A helical protein surface that mixes charged and nonpolar side chains poses an awkward chemical problem. A binder must cover the nonpolar groups without stranding the charges beside them, which give up water reluctantly unless offered another partner. The site studied here, on adenosylmethionine decarboxylase from Actinomycetota, was of this kind, and the binder was a nanobody. All structures and outcomes were computed predictions, and none was confirmed by experiment.

The target sequence was: MRLYAMDAWVRRPAVLTDVGTLRTSMYAAAEAGGATVVGEEFFVFPNGAVTGVLVLAQSHLSIHTWPELSLANVDLLSYGELRGDVVLRVLEERLDVERMNVTCIERAVG

The starting nanobody was: DVQLQASGGGSVQAGGSLRLSCVASQNVSNFDFVGWYRQVPGSQRERVALIVDDFIDYAGSVEGRFTISRDNAKNSIYLQMNNLKPEDSAVYYCRAFFGRDYWGQGTQVTVSS

Residues were numbered sequentially along each chain, without an antibody numbering scheme. The site comprised a helical stretch from Arg23 to Gly33, the loop after it, and a second helical stretch from Val86 to Arg94. Each mutant was made from, and compared with, the best design so far, called the template.

The first mutant was Phe31Met + Phe55Tyr. Phe31 in CDR1 had no lasting contact with the target, while Phe55 in CDR2 rested on the target's Val86. Predicted binding was higher, and this mutant became the template. Met31 remained uninvolved, but Tyr55 reached the target's Val86, Arg89 and Val90, and the binder's Asp57 gained a salt bridge to the target's Arg83. The broader coverage by tyrosine was a plausible cause, although the two swaps were never separated.

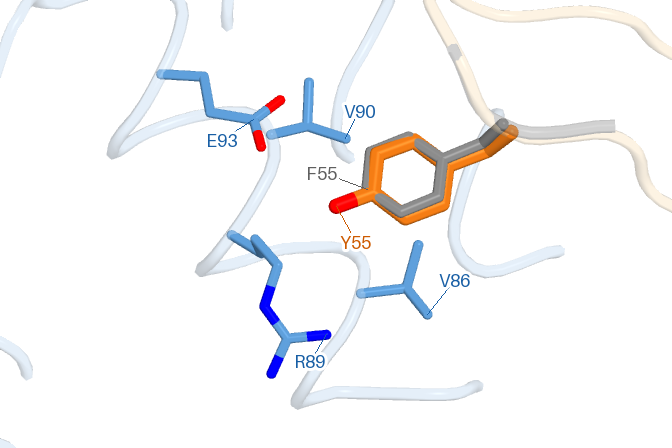
Phe55Tyr beside the target's Val86, Arg89, Val90 and Glu93, with the old side chain in gray, the new one in orange and target residues in blue. Here and below, any dashes link polar atoms that lie close in one sampled model; the text follows the consensus of the predictions, so the two can differ.

Arg95Leu replaced a CDR3 residue that formed a salt bridge with the target's Glu31. The swap was predicted to be highly detrimental to binding and was discarded. No reliable placement of the binder emerged. Leucine can offer a carboxylate neither charge nor hydrogen bonds, so Glu31 had probably lost an important partner.

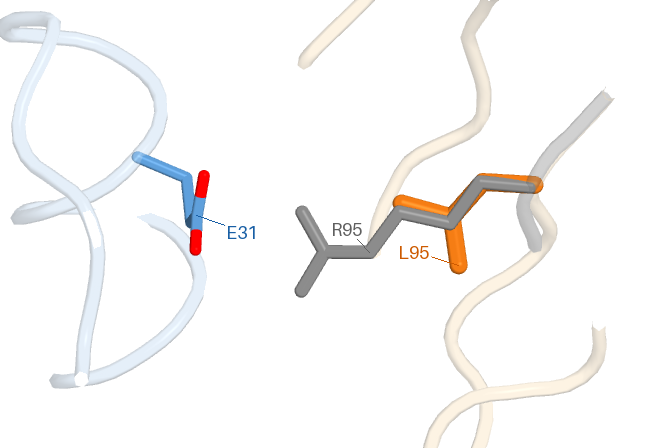
Arg95Leu laid onto the template's pose, with the target's Glu31.

Asp57Asn removed the charge from the CDR2 residue that had paired with the target's Arg83. It made for a far better binder in the prediction and was carried forward. Asn57 only grazed the target's Glu31, Ala32 and Gly34, while the binder's Val52 gained contact with Glu31 and its Tyr55 lost contact with Arg89. A neutral amide, able to donate hydrogen bonds, presumably suited the vicinity of Glu31 and the backbone carbonyls better than another carboxylate did, even at the cost of a salt bridge.

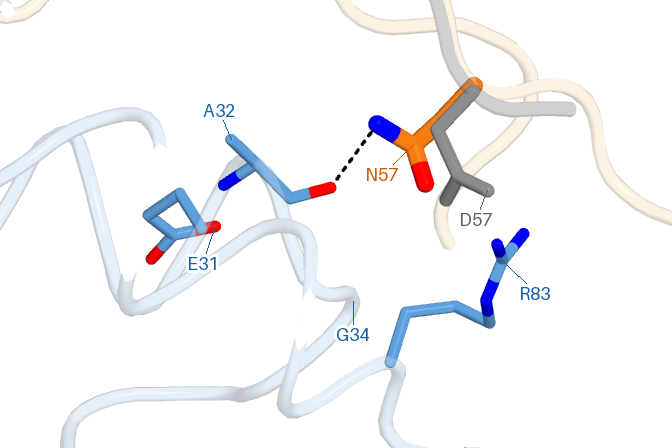
Asp57Asn with the target's Glu31, Ala32, Gly34 and Arg83.

Asn57Asp + Gly99Arg altered both that lightly touching asparagine and a CDR3 glycine whose backbone was hydrogen-bonded to the target's Arg23. The computation placed this mutant far below the template. Arg99 kept the backbone bond, but Asp57 found no steady partner, and the binder's Val52 parted from the target's Glu31. Undoing the previous gain could have sufficed to explain the loss, so no separate cost could be assigned to the arginine.

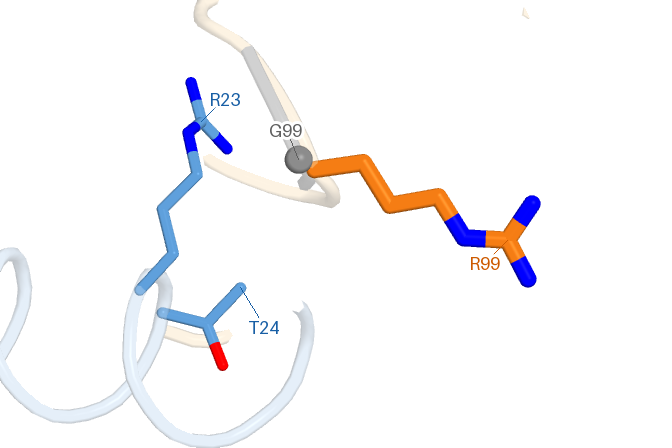
Gly99Arg with the target's Arg23 and Thr24.

Arg95Lys returned to the binder's salt bridge with the target's Glu31, this time preserving the positive charge. Modelled binding was lower, and arginine was retained. Lys95 made only marginal contact with the glutamate. Together with the leucine result, this suggested that the position needed the reach and broad hydrogen-bonding edge of a guanidinium group as well as its charge.

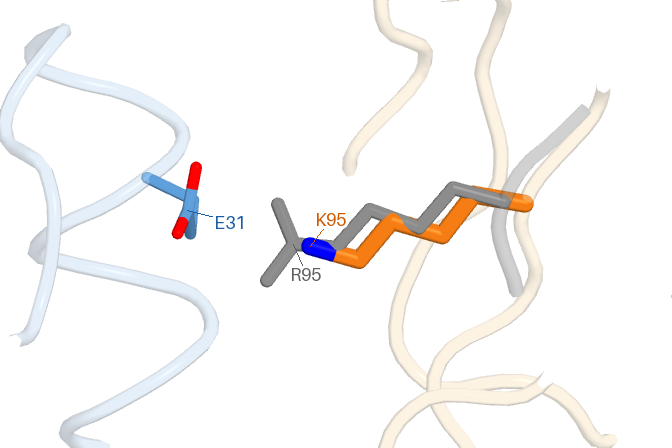
Arg95Lys with the target's Glu31.

Asp54Gly removed a CDR2 side chain that had no persistent contact with the target. It was predicted to be roughly neutral for binding, and the template stayed as it was. Gly54 made no steady contact either, as suited a position with little part in the interface.

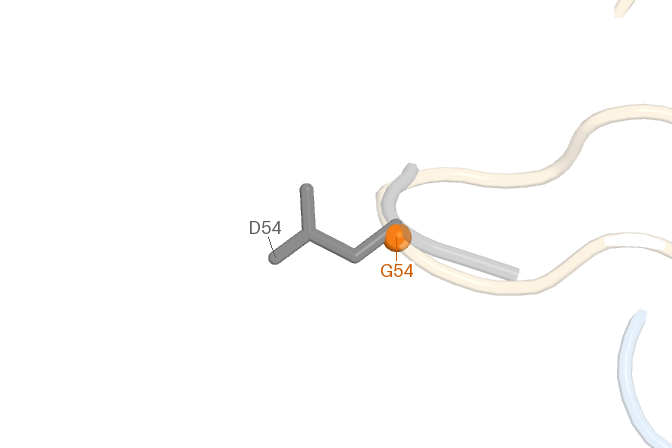
Asp54Gly, with no target residue near enough to be drawn.

Asp32Tyr changed a CDR1 residue that lay against the target's Thr24 and held its Arg94 through both a salt bridge and a backbone hydrogen bond. The result was a far worse predicted binder, for which no dependable pose was found. Tyrosine removed the negative charge and added a bulky ring, and either change might have disrupted the fit.

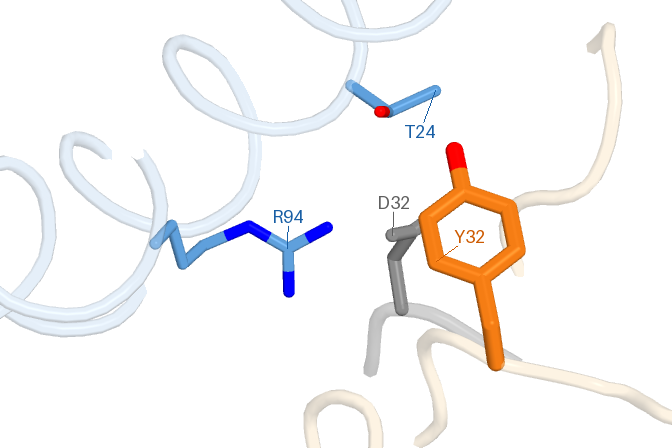
Asp32Tyr with the target's Thr24 and Arg94.

Tyr55Ile exchanged the binder's ring, then lying on the target's Val86 and Val90, for a branched aliphatic chain. The prediction put it about level with the template, and it was not adopted. Ile55 brushed the target's Ala32, Val86, Arg89 and Val90, and the binder's Val52 lost contact with Glu31. This largely nonpolar patch apparently accepted a sizeable hydrophobic group without requiring a ring.

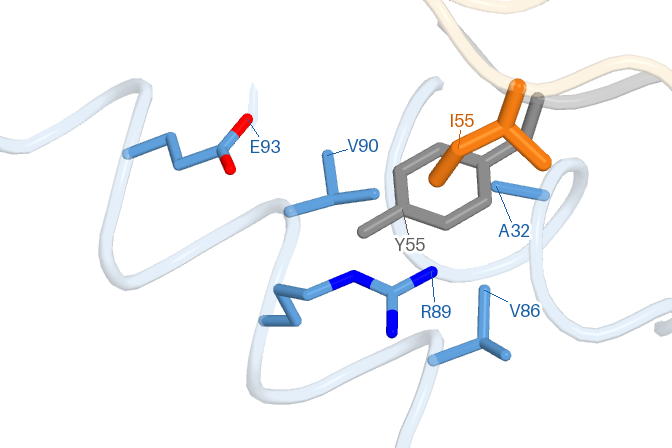
Tyr55Ile with the target's Ala32, Val86, Arg89, Val90 and Glu93.

Asp53Trp replaced the CDR2 aspartate that also formed a salt bridge with the target's Arg94. Computed binding fell sharply. Trp53 packed against the target's Ala28, Val90 and Arg94, but its position no longer supplied a salt bridge, and the binder's Asp32 lost both its bridge and its backbone bond to Arg94. The added nonpolar contact seemed a poor exchange for the polar network around that arginine.

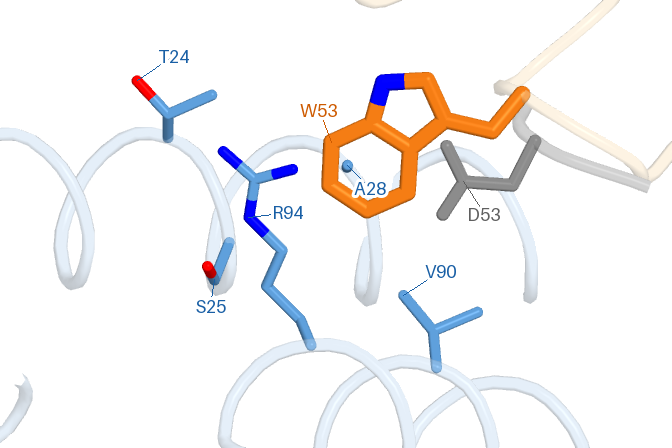
Asp53Trp with the target's Thr24, Ser25, Ala28, Val90 and Arg94.

Asp32Ala shortened the binder residue that touched the target's Thr24 and paired with its Arg94. This swap was expected to be strongly detrimental to binding. The new alanine preserved only the backbone bond to Arg94, and the binder's Val52 slipped off the target's Glu31. Since a small replacement had fared badly as well as a large one, loss of the aspartate side chain was the likeliest common cause.

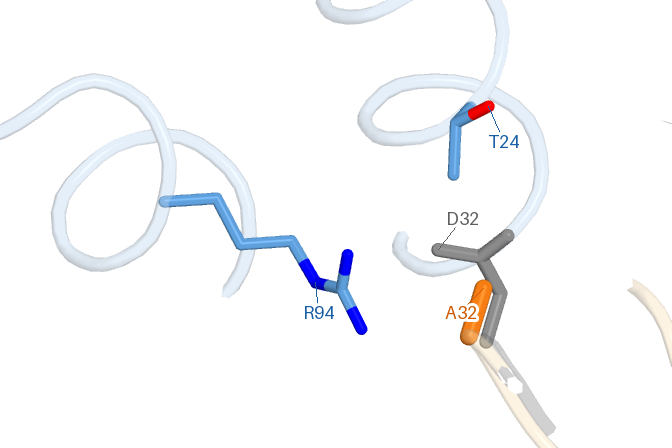
Asp32Ala with the target's Thr24 and Arg94.

Phe33His + Phe97Ile changed two binder rings: Phe33 in CDR1 covered the target's Tyr27, Ala28 and Glu31, and Phe97 in CDR3 lay against Tyr27. The pair made for a much poorer binder in the model. His33 kept the same neighbours and added a hydrogen bond to Glu31, but Ile97 left Tyr27 and merely skimmed the target's Thr24. The binder also lost the contact of Asp32 with Thr24, and both the Arg47 salt bridge and the Val52 contact with Glu31. The new hydrogen bond evidently did not compensate, though the blame could not be divided between the swaps.

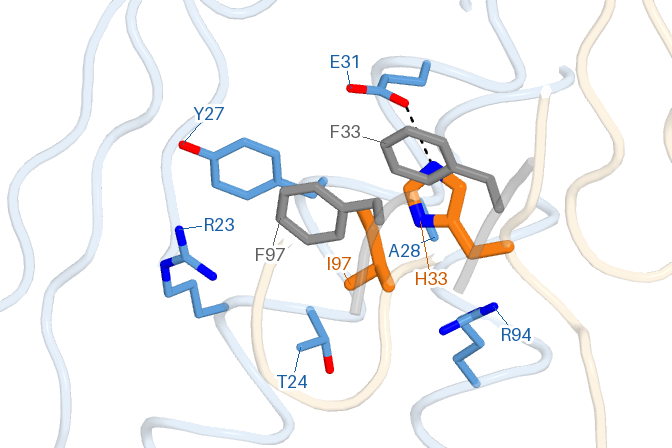
Phe33His + Phe97Ile with the target's Arg23, Thr24, Tyr27, Ala28, Glu31 and Arg94.

Val52Ala + Tyr55Ala trimmed two CDR2 side chains, the valine touching the target's Ala28, Glu31 and Ala32, and the tyrosine its Val86 and Val90. The mutant was predicted to lie far below the template, and its pose could not be established. Stripping nonpolar surface from both helical stretches at once probably left too little to seat the loop, but the share of each swap was unknown.

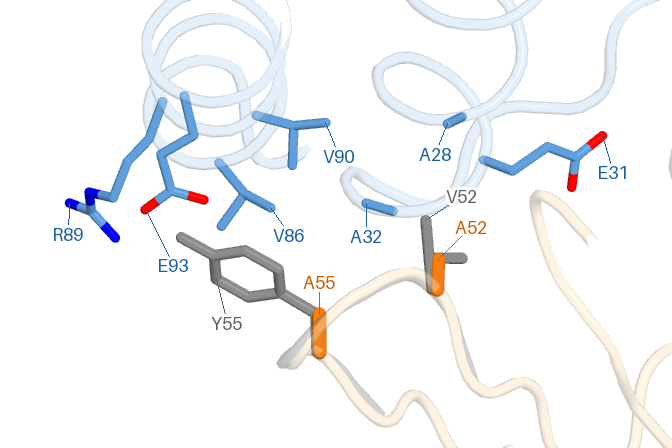
Val52Ala + Tyr55Ala laid onto the template's pose, with the target's Ala28, Glu31, Ala32, Val86, Arg89, Val90 and Glu93.

Leu50Ala shortened a CDR2 residue that packed against the target's Glu31. Predicted binding rose, and the mutant became the new template. Ala50 still touched Glu31, and the binder's framework Tyr37 now formed a hydrogen bond with that glutamate. Its Tyr55 also regained the target's Arg89 and hydrogen-bonded to Glu93. The smaller side chain may have made room for a polar partner to reach Glu31 and let the loop settle more closely.

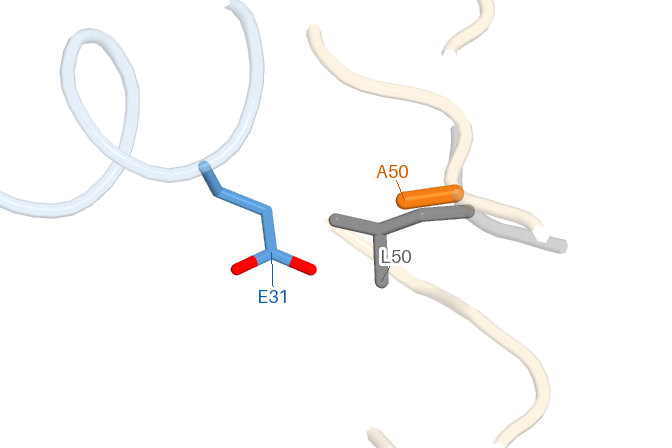
Leu50Ala with the target's Glu31.

Asp53Glu + Tyr55His altered the binder aspartate paired with the target's Arg94 and the tyrosine that now spanned its Val86, Arg89, Val90 and Glu93. The combination was predicted to harm binding severely, and no credible pose was obtained. A longer acid and a smaller, more polar ring could each have disturbed this helix contact, and this mutant alone could not distinguish them.

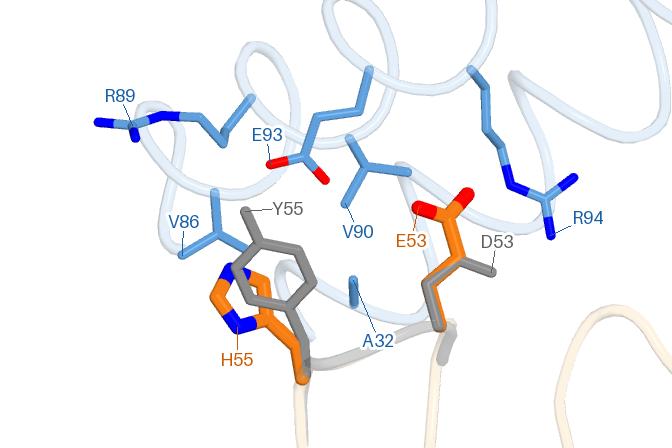
Asp53Glu + Tyr55His laid onto the template's pose, with the target's Ala32, Val86, Arg89, Val90, Glu93 and Arg94.

Phe97Glu put an acid in place of the binder ring resting on the target's Tyr27. It gave a far weaker binder by prediction. Glu97 made only a glancing contact with the target's Arg23, with no salt bridge, and the binder's Asp32 lost contact with Thr24. The nearby positive charge thus seemed no substitute for packing on the tyrosine.

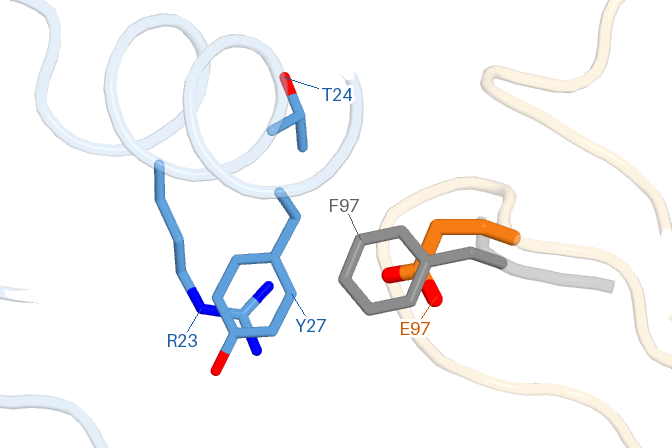
Phe97Glu with the target's Arg23, Thr24 and Tyr27.

Asp53Glu, on its own, lengthened the binder's partner for the target's Arg94 by one methylene group. The computation again ranked the mutant far beneath the template. Glu53 kept the salt bridge but came close to the like charge of the target's Glu93. Meanwhile the binder's Asp32 lost its Thr24 contact and its backbone bond to Arg94, and Tyr55 left Arg89. As with tryptophan, a larger residue here appeared to unsettle its neighbours. This swap could have accounted for much of the loss seen with Tyr55His, leaving the histidine's effect uncertain.

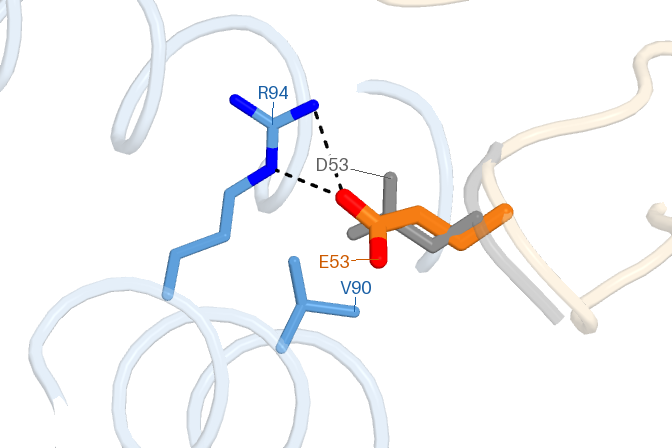
Asp53Glu with the target's Val90 and Arg94.

Gly99Thr added a side chain where the binder's backbone bonded to the target's Arg23. Expected binding held about steady, and glycine was kept. Thr99 made the same bond, as Arg99 had, consistent with a main-chain contact that depended little on the side chain.

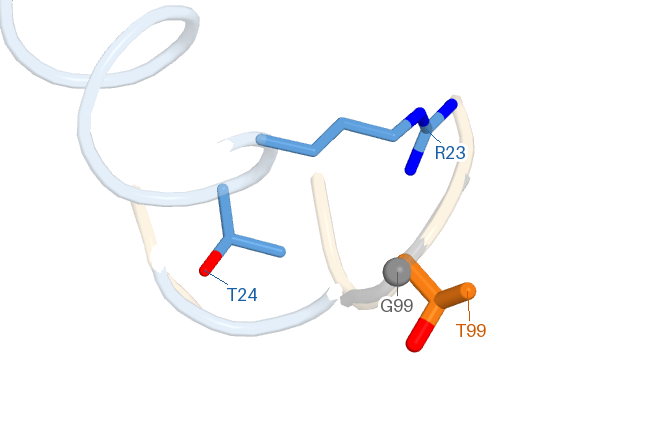
Gly99Thr with the target's Arg23 and Thr24.

Phe97His offered the target's Tyr27 a different ring in place of the binder's phenylalanine. It was predicted to be detrimental to binding and was not kept. His97 still packed on Tyr27, so the contacts alone did not explain the decline. The smaller, more polar imidazole probably made a less favourable partner, while costing less than glutamate had.

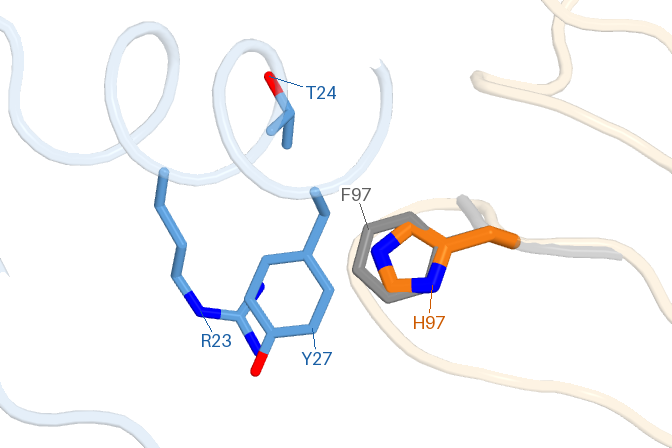
Phe97His with the target's Arg23, Thr24 and Tyr27.

The best design overall therefore carried Phe31Met + Leu50Ala + Phe55Tyr + Asp57Asn. It was predicted to bind far better than the starting nanobody, and its interface was modelled with confidence. In that model the binder's Asn57 hydrogen-bonded to the backbone of the target's Ala32, and its framework Arg47 to the backbone of Gly34 and Ala35.

Its sequence was: DVQLQASGGGSVQAGGSLRLSCVASQNVSNMDFVGWYRQVPGSQRERVAAIVDDYINYAGSVEGRFTISRDNAKNSIYLQMNNLKPEDSAVYYCRAFFGRDYWGQGTQVTVSS

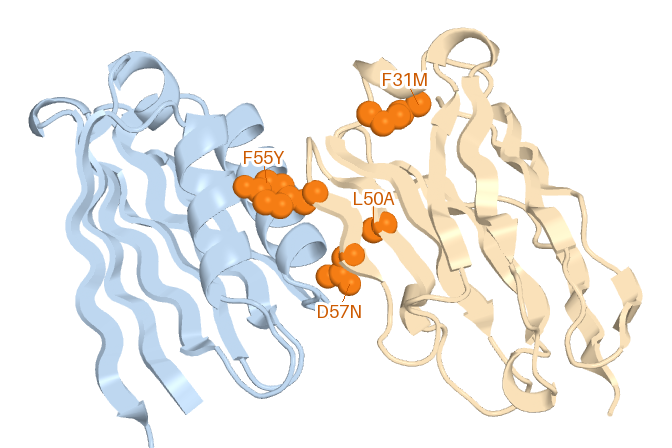
The whole final complex, with the target in pale blue, the binder in pale orange and the side chains that differ from the start as orange spheres.

The predictions favoured a binder that met two of the target's charges with precisely fitted partners. Glu31 was best served by arginine at binder position 95, supported by Arg47 and Tyr37, with a small residue at 50 and neutral asparagine at 57. Arg94 called for short acids at binder positions 32 and 53. Around these polar centres, the favoured designs placed Phe97 and Phe33 on the target's Tyr27, Val52 on its Ala28 and Ala32, and tyrosine or a comparable hydrophobic residue at 55 over its Val86 and Val90, although positions 33 and 52 were changed only alongside other swaps. Binder positions 54 and 99 tolerated glycine and threonine, respectively. The predictions argued against an acid at 57, a more polar residue at 97, extra length or bulk at 53, and replacing Asp32 or Arg95, even with a residue of like charge in the case of the arginine.